# Shaping an antibody against an immunity protein 35 domain

A tryptophan, the largest side chain a protein can offer, sits in a loop of this site, among greasy residues, small polar ones and a few charges. It belongs to an immunity protein 35 domain-containing protein from Betaproteobacteria, and our binder is an antibody Fv.

Target sequence: MTLDLSAAKRLALEYLAEQQAQPGGVPCAIVDSRVVEDNEGWYFAYQSVEFLTTGDINASLVGNWPVFVSRDGLRVGPRRPDKLR

Starting Fv: VH: EVQLVESGGGLVQPGGSLRLSCVASGLTLSNSSMSWVRQAPGKGLEWVSAIYGKNGRTYYSDSVKGRFTISRDSSMNTLYLQMDSLRVEDTAVYFCARIGILLKGTSPLLDIFLDYWGQGTLVTVSS VL: QSVVTQPPSVSAAPGQKVTISCSGGSFITDDYGVSWYQQLPGTAPKLLIYDNKKRPSGIPDRFSGSKSGTSATLDITGLQTGDEADYYCGTEDEDEASYVFGGGTKLTVL

The two are predicted to dock like this:
């Protein structure tokens, strides 16, 4: 059974909400225009809500790997796309 | 004008510890992205560690992970590098640098570059 | 940790042009810009170029950069004896939220 994009995005949002609840966590949103897909699944780029709404570069996240969601939904977590793409 | 001044370098035995300081003026460290970069004598530049933005997320090169800790003290406007379990190969001039961040349109892909550098402090690890 | 390759040295006469290459295979990508740093003898590095071709204020236009594929270049025209320095390229390494430098190129002005 494989997920569609909408279901995969829901899992990515659940992951981000979990990370937001940790000490030092901040509200984040997926940047839909930067979602990447490959044979293994989807990569959901995200950024802090404060940066996306205010433009304050000091509120931006750097080094925040996209949330990867596997096609079967069993693997959810930070992962970078292949550099050679 | 942004100025960065490192201190705390010196001679230390293998297995020892040392804390480097970088005092900033012309910027507020508590919300700035900052890096440590080192250069072994006669060698090239090696990125060591960074602390990013208001949230203060920290990252380390594999060569120092678990041994070095980057931190900052907003009341003193000072960046630190705590170096533990020092090895001879850690011998280098250590620079602090500010990380500039480039917003690329509406993309979440942010570039970084090191736009202001201190003059460095020498750490020598030797018996 | 990473292999970003630069020629170890280049040389040219005053007034000439030199090109310094930076090749990184998997590290030089379309996603991140390449920066160039000048380190004059006995000094700290200084930013020359960021985002492949942008110059910070105060950097003359005889320094220029470009990037194509997995390779980047720094061109220096109208060479002066004061340009004699080590030059490093650098780029973000997204694997570890880290930064990587090339091995450095010593420029000699003959």
């Amino acid at each position: 059974m494989t997920l569609d994009l909408s279901a995969a995005k829901r899992l990515a949002l659940e992951y981000l909400a979990e990370q937001q609840a940790q000490p030092g966590g901040v509200p984040c949103a997926i940047v839909d225009s930067r979602v990447v897909e490959d044979n293994e699944g989807w990569y959901f780029a995200y950024q802090s809500v404060e940066f996306l709404t205010t433009g304050d570069i000091n509120a931006s996240l750097v080094g925040n790997w996209p949330v990867f969601v596997s096609r079967d939904g069993l693997r959810v977590g930070p992962r970078r796309p292949d550099k050679l793409r | 004008e942004v100025q960065l001044v490192e201190s705390g370098g010196g001679l230390v035995q293998p297995g020892g510890s040392l804390r480097l300081s970088c005092v900033a003026s012309g910027l507020t460290l508590s919300n700035s992205s900052m890096s440590w970069v080192r250069q072994a004598p006669g060698k090239g530049l090696e990125w060591v560690s960074a602390i990013y933005g208001k949230n203060g997320r920290t990252y380390y090169s594999d060569s120092v992970k678990g041994r070095f800790t980057i931190s900052r003290d907003s009341s003193m406007n000072t960046l630190y590098l705590q170096m533990d379990s020092l090895r001879v190969e850690d011998t280098a001039v250590y620079f602090c640098a500010r990380i500039g961040i480039l917003l690329k349109g509406t993309s979440p892909l942010l570039d970084i570059f090191l736009d202001y550098w201190g003059q460095g402090t020498l750490v020598t690890v030797s018996s | 940790q990473s292999v970003v390759t630069q020629p170890p040295s280049v040389s040219a006469a005053p007034g000439q042009k030199v090109t310094i290459s930076c090749s990184g295979g998997s590290f030089i990508t379309d996603d991140y810009g390449v920066s160039w740093y000048q380190q004059l003898p006995g000094t700290a590095p200084k930013l020359l170029i960021y985002d492949n071709k942008k110059r910070p204020s105060g950097i003359p236009d005889r320094f220029s950069g470009s990037k194509s594929g997995t390779s980047a270049t720094l061109d220096i025209t109208g060479l002066q004896t004061g340009d004699e320095a080590d030059y490093y390229c650098g780029t973000e390494d997204e694997d570890e939220a880290s930064y990587v430098f090339g091995g450095g190129t010593k420029l000699t002005v003959l």

Nothing here is measured: the structures are predicted, and each outcome comes from comparing how the modelled interfaces score. Numbering runs sequentially along each chain, following no antibody scheme. Every round builds on the current lead, at first the starting Fv, which has no dependable modelled position on the target.

## Heavy-chain N31Q and L110I, light-chain A97R

What do N31Q, L110I and A97R do together? The trio is inferior by the score and is dropped. Neither version docks convincingly, so contacts cannot say why.

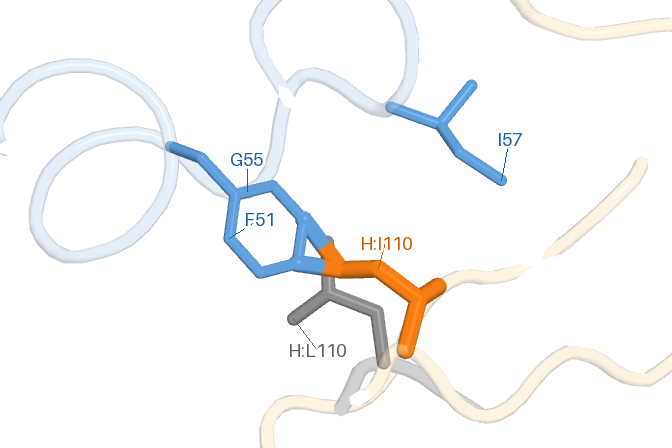
Heavy-chain L110I near target F51, G55 and I57, with the old binder laid onto the new pose, the old side chain gray, the new orange and target residues blue. These views use one predicted model apiece and draw its polar contacts as dashes; the text goes by what most predictions agree on, which may be fewer bonds.

## Heavy-chain I112P

How does I112P fare in CDR-H3? It is predicted to be damaging. Proline restricts a backbone, but with placement still uncertain no cause can be assigned. Isoleucine stays.

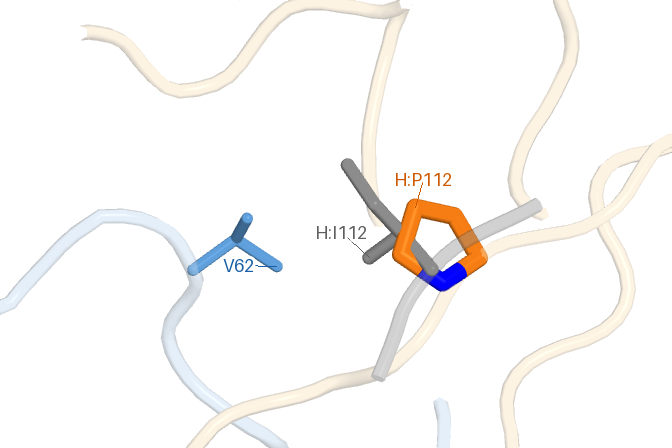
Heavy-chain I112P near target V62.

## Heavy-chain Y52L and N55D

What about Y52L and N55D in CDR-H2? The pair is inferior by the score. Again there is no trustworthy interface to interpret, and the start remains the current lead.

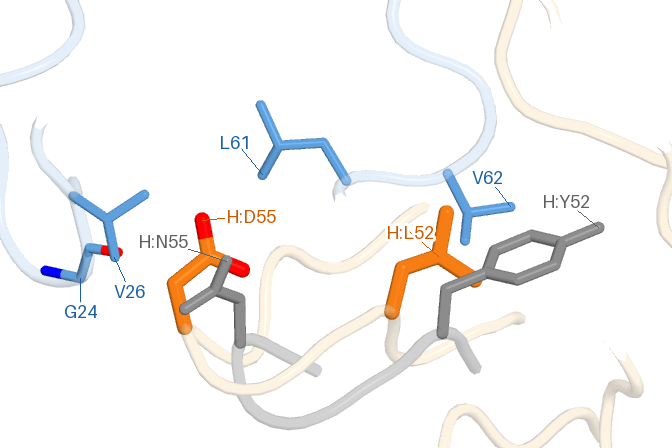
Heavy-chain Y52L and N55D with target G24, V26, L61 and V62.

## Heavy-chain N55Y

What does N55Y do alone? It is predicted to stabilize the complex greatly, and becomes the current lead. The Fv now adopts a well-defined position. The tyrosine lies against target V26, A59 and L61 and hydrogen-bonds to target E50. A ring with a polar tip plausibly suits this greasy patch bordered by an acid.

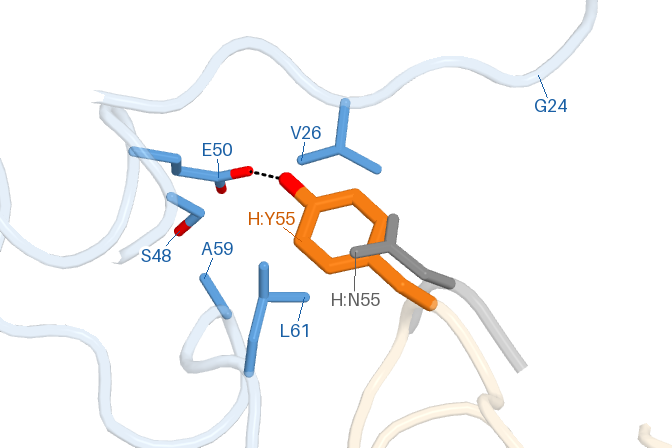
Heavy-chain N55Y with target V26, E50, A59 and L61.

## Heavy-chain K54W and Y59H, light-chain E94D

How do K54W, Y59H and E94D combine? They are far inferior by the score and are discarded. Heavy-chain K54 had a salt bridge to target E50, heavy-chain Y59 bonded to the backbone of target V62, and light-chain E94 used its backbone to bond to target R80. Now the whole placement is uncertain, and no single swap can be blamed.

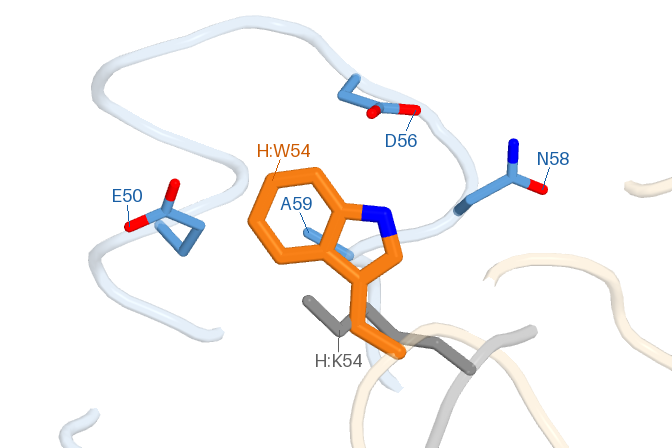
Heavy-chain K54W with target E50, D56, N58 and A59.

## Heavy-chain Y55G

What happens with Y55G? The swap is predicted to destabilize the complex severely. Glycine has no side chain to cover target V26, A59 and L61 or reach E50, and the defined docking disappears. The tyrosine, apparently an anchor, stays.

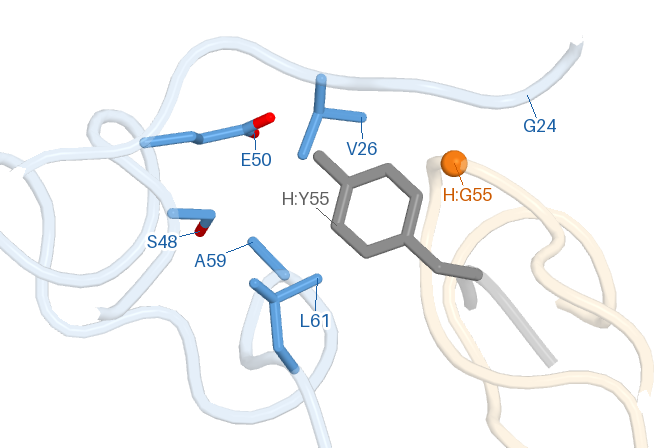
Heavy-chain Y55G with target V26, E50, A59 and L61.

## Light-chain D95S

Does D95S in CDR-L3 matter? It is predicted to be tolerated, with essentially no change. Aspartate only grazes target W65 and R80, while serine rests against R80. The current lead keeps aspartate.

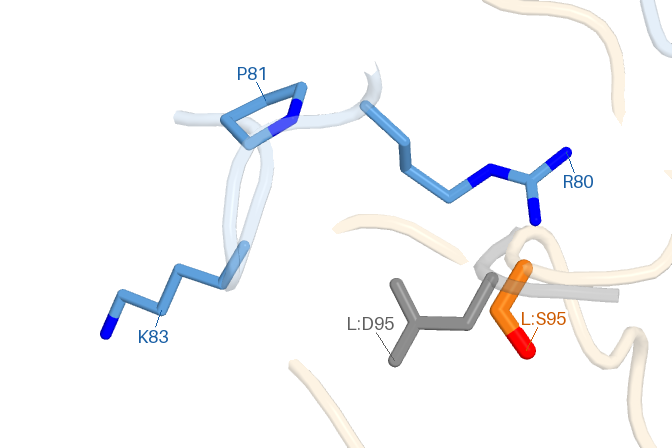
Light-chain D95S with target R80, P81 and K83.

## Heavy-chain N31T, S107T and P108D

What comes of N31T, S107T and P108D? The set is predicted to be advantageous and is carried forward. Heavy-chain 31 still touches target N58, and 107 still brushes target R34. At heavy-chain 108, proline's contact with target V31 and backbone bond to R34 give way to an aspartate that bonds to S33 and lies against R34. An acid beside arginine may help, though it is not tested alone.

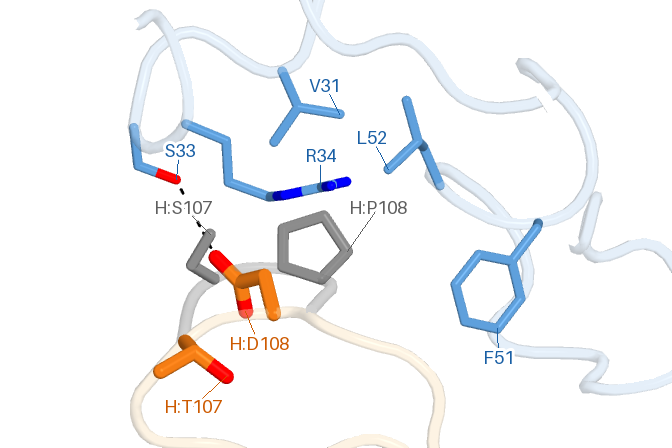
Heavy-chain S107T and P108D with target V31, S33 and R34.

## Light-chain T29N, E92F and E96N

What do T29N, E92F and E96N bring? Together they are superior by the score and join the current lead. Light-chain 29 and 96 make no lasting target contact before or after. At light-chain 92, glutamate hardly reached target V62, whereas phenylalanine packs against it. That nonpolar match is a plausible, unisolated contributor.

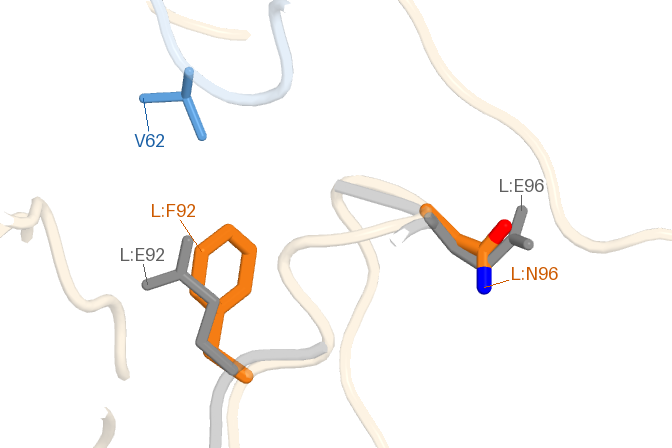
Light-chain E92F and E96N, with target V62.

## Heavy-chain Y55L, D108P and L109R

How does the interface take Y55L, D108P and L109R? They are predicted to be highly damaging and are rejected. Leucine keeps target V26 and L61 but loses A59 and the E50 bond. Proline finds target V31, F51 and L52, while arginine puts a positive charge beside target R34, where leucine used to pack. Both the missing ring and charge repulsion could contribute.

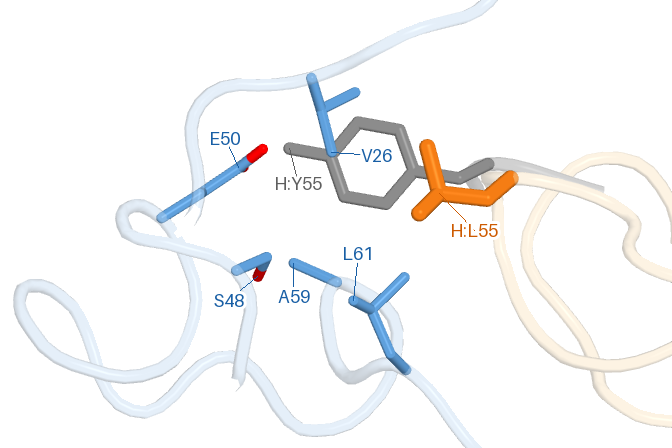
Heavy-chain Y55L with target V26, E50, A59 and L61.

## Heavy-chain T31Y and Y55Q

And T31Y with Y55Q? This pair is inferior by the score, so the current lead stands. Heavy-chain 31 touches target N58 either way. Glutamine, like leucine, retains target V26 and L61 without A59 or the E50 bond, suggesting that partial coverage cannot replace tyrosine's fit.

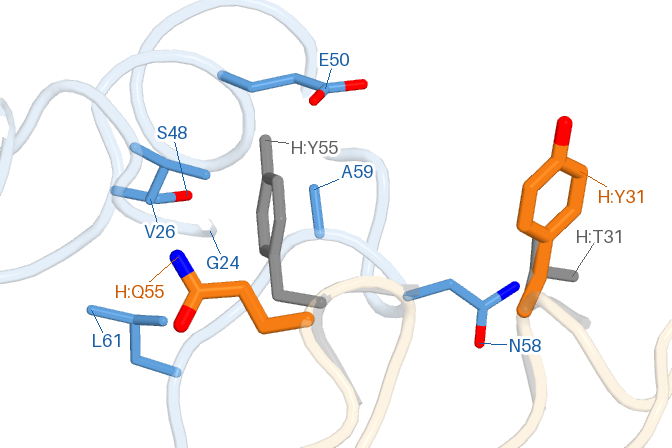
Heavy-chain T31Y and Y55Q with target V26, E50, N58, A59 and L61.

## Heavy-chain K54R and L110Q

What is the effect of K54R and L110Q? They are predicted to destabilize the complex and are set aside. Arginine forms salt bridges to target E50 and D56 but gives up lysine's packing against E50, N58 and A59. Glutamine trades leucine's contact with target F51 for a bond to S60. The added polar links may not repay the lost packing.

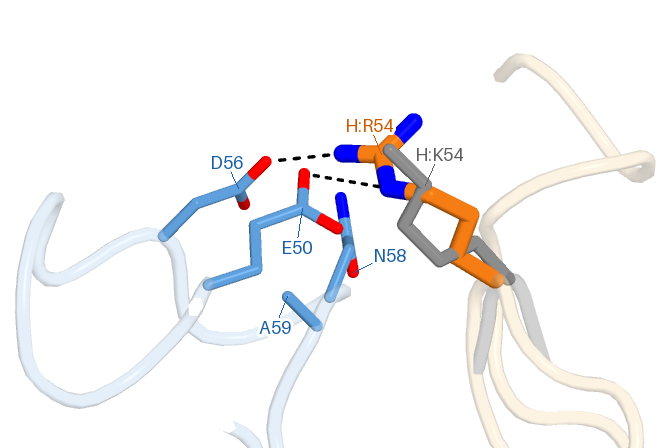
Heavy-chain K54R with target E50, D56, N58 and A59.

## Heavy-chain L103Y, light-chain S98G

Where do L103Y and S98G take the design? It is superior by the score and becomes the current lead. Leucine had no persistent contact, but tyrosine nestles against target F51, I57 and S60 and bonds to Q47 and the L61 backbone. Heavy-chain T106 also gains target F51 and L52, and heavy-chain T107 gains V31. Light-chain 98 stays off the target, so tyrosine is the likelier cause, although glycine could act indirectly.

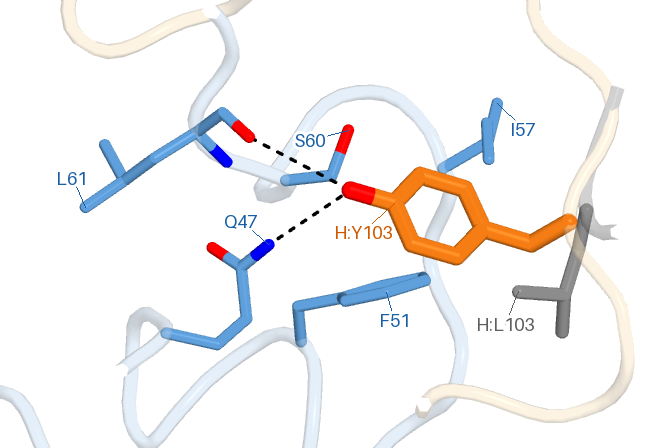
Heavy-chain L103Y with target Q47, F51, I57, S60 and L61.

## Heavy-chain G53H

What does G53H do to CDR-H2? It is predicted to be severely damaging, so glycine stays. Glycine merely skims target N58, while histidine packs against it and bonds to I57 and S60. However, heavy-chain K54 loses its packing with target E50 and N58, and heavy-chain Y103 loses its Q47 bond. The added bulk seems to unsettle more valuable contacts.

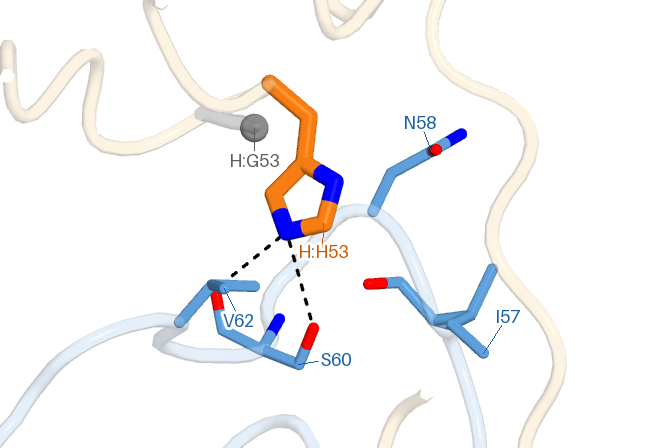
Heavy-chain G53H with target I57, N58, S60 and V62.

## Heavy-chain K54I, I101Y and T107S

How do K54I, I101Y and T107S fare? They are far inferior by the score and are not kept. Isoleucine holds target N58 and A59 but cannot form the E50 salt bridge. Tyrosine adds target V62 to the existing I57 contact, and serine loses target V31 and the backbone bond to R34. Heavy-chain Y103 also slips from target Q47, I57 and S60, leaving several possible causes.

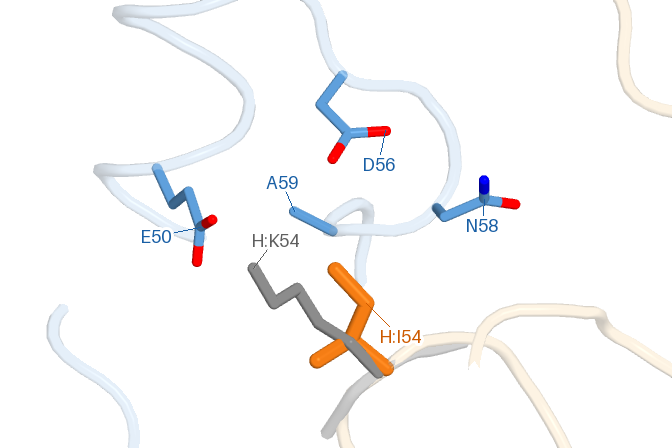
Heavy-chain K54I with target E50, D56, N58 and A59.

## Heavy-chain Y59F, light-chain A97M

What follows from Y59F and A97M? The pair is predicted to destabilize the complex and is dropped. Phenylalanine still meets target G63 but lacks the hydroxyl that bonded to the V62 backbone. Methionine packs against target G63 and W65, where alanine only grazed G63. The lost bond may outweigh that gain.

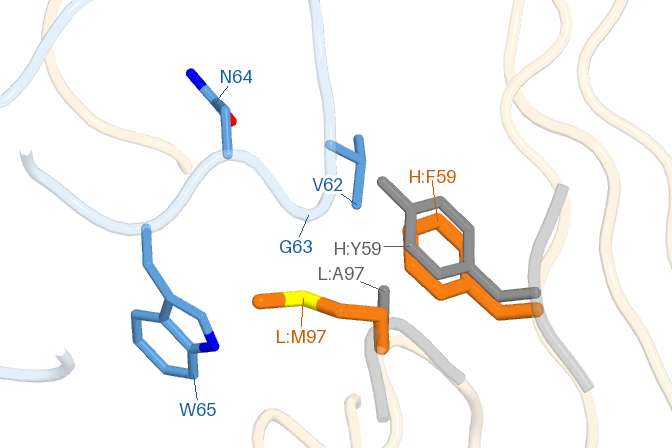
Heavy-chain Y59F and light-chain A97M with target V62, G63, N64 and W65.

## Heavy-chain T31D, light-chain E94D

Do T31D and E94D change the picture? They are predicted to be tolerated, scoring about level, and the current lead is retained. Heavy-chain 31 keeps target N58. Light-chain 94 keeps its salt bridge to target R80, exchanging packing there for a backbone bond to W65. Either acid seems workable in this setting.

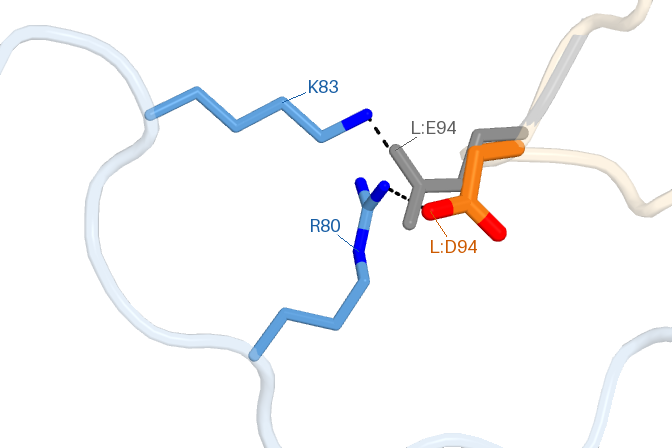
Light-chain E94D with target R80 and K83.

## Heavy-chain Y52T, R57Q and T107Q

What results from Y52T, R57Q and T107Q? The set is inferior by the score and is left behind. Heavy-chain 52 still contacts target V62, and heavy-chain 107 keeps V31 while exchanging its R34 backbone bond for a bond to S33. Heavy-chain 57 loses target L61, as does heavy-chain Y55, so uncovering that leucine may be the cost.

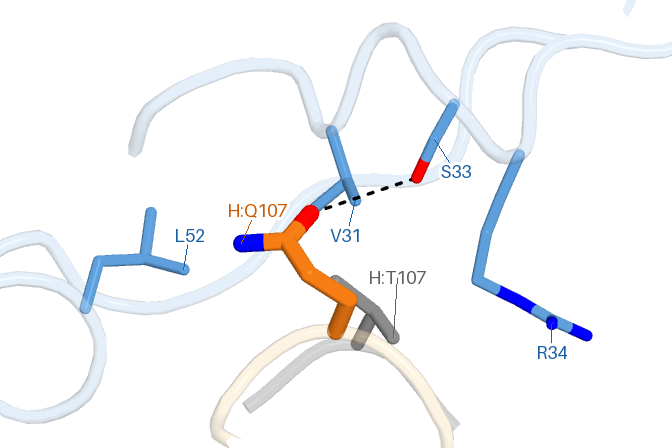
Heavy-chain T107Q with target V31, S33, R34 and L52.

## What this target wants

The best design comes from the L103Y and S98G round. It carries heavy-chain N31T, N55Y, L103Y, S107T and P108D, plus light-chain T29N, E92F, E96N and S98G. It is far superior to the start by the score, with a confidently predicted interface.

Final Fv: VH: EVQLVESGGGLVQPGGSLRLSCVASGLTLSTSSMSWVRQAPGKGLEWVSAIYGKYGRTYYSDSVKGRFTISRDSSMNTLYLQMDSLRVEDTAVYFCARIGILYKGTTDLLDIFLDYWGQGTLVTVSS VL: QSVVTQPPSVSAAPGQKVTISCSGGSFINDDYGVSWYQQLPGTAPKLLIYDNKKRPSGIPDRFSGSKSGTSATLDITGLQTGDEADYYCGTFDEDNAGYVFGGGTKLTVL

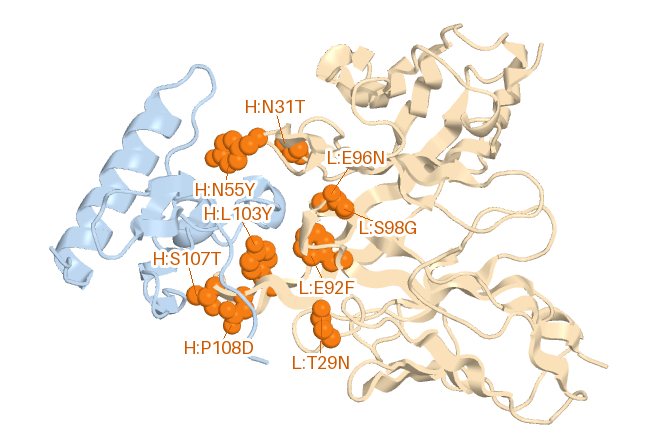
The final complex, with the target pale blue, the binder pale orange and side chains that differ from the start as orange spheres.

Above all, the predictions favor tyrosine at heavy-chain 55, covering target V26, A59 and L61 while bonding to E50. Beside it they favor a tiny glycine at heavy-chain 53 and a lysine at 54 that both packs and pairs with target E50.

Support is less direct for positions changed only in groups. There the models favor tyrosine at heavy-chain 103 against target F51 and I57, tyrosine's hydroxyl at heavy-chain 59, a long arginine at heavy-chain 57 over target L61, and phenylalanine at light-chain 92 on target V62. Acids at heavy-chain 108 and light-chain 94 complement target R34 and R80, while heavy-chain 31 and light-chain 95 look more permissive.

The predictions argue against shrinking heavy-chain 55, crowding heavy-chain 53, placing positive charge beside target R34, or adding hydrogen bonds at the expense of established packing.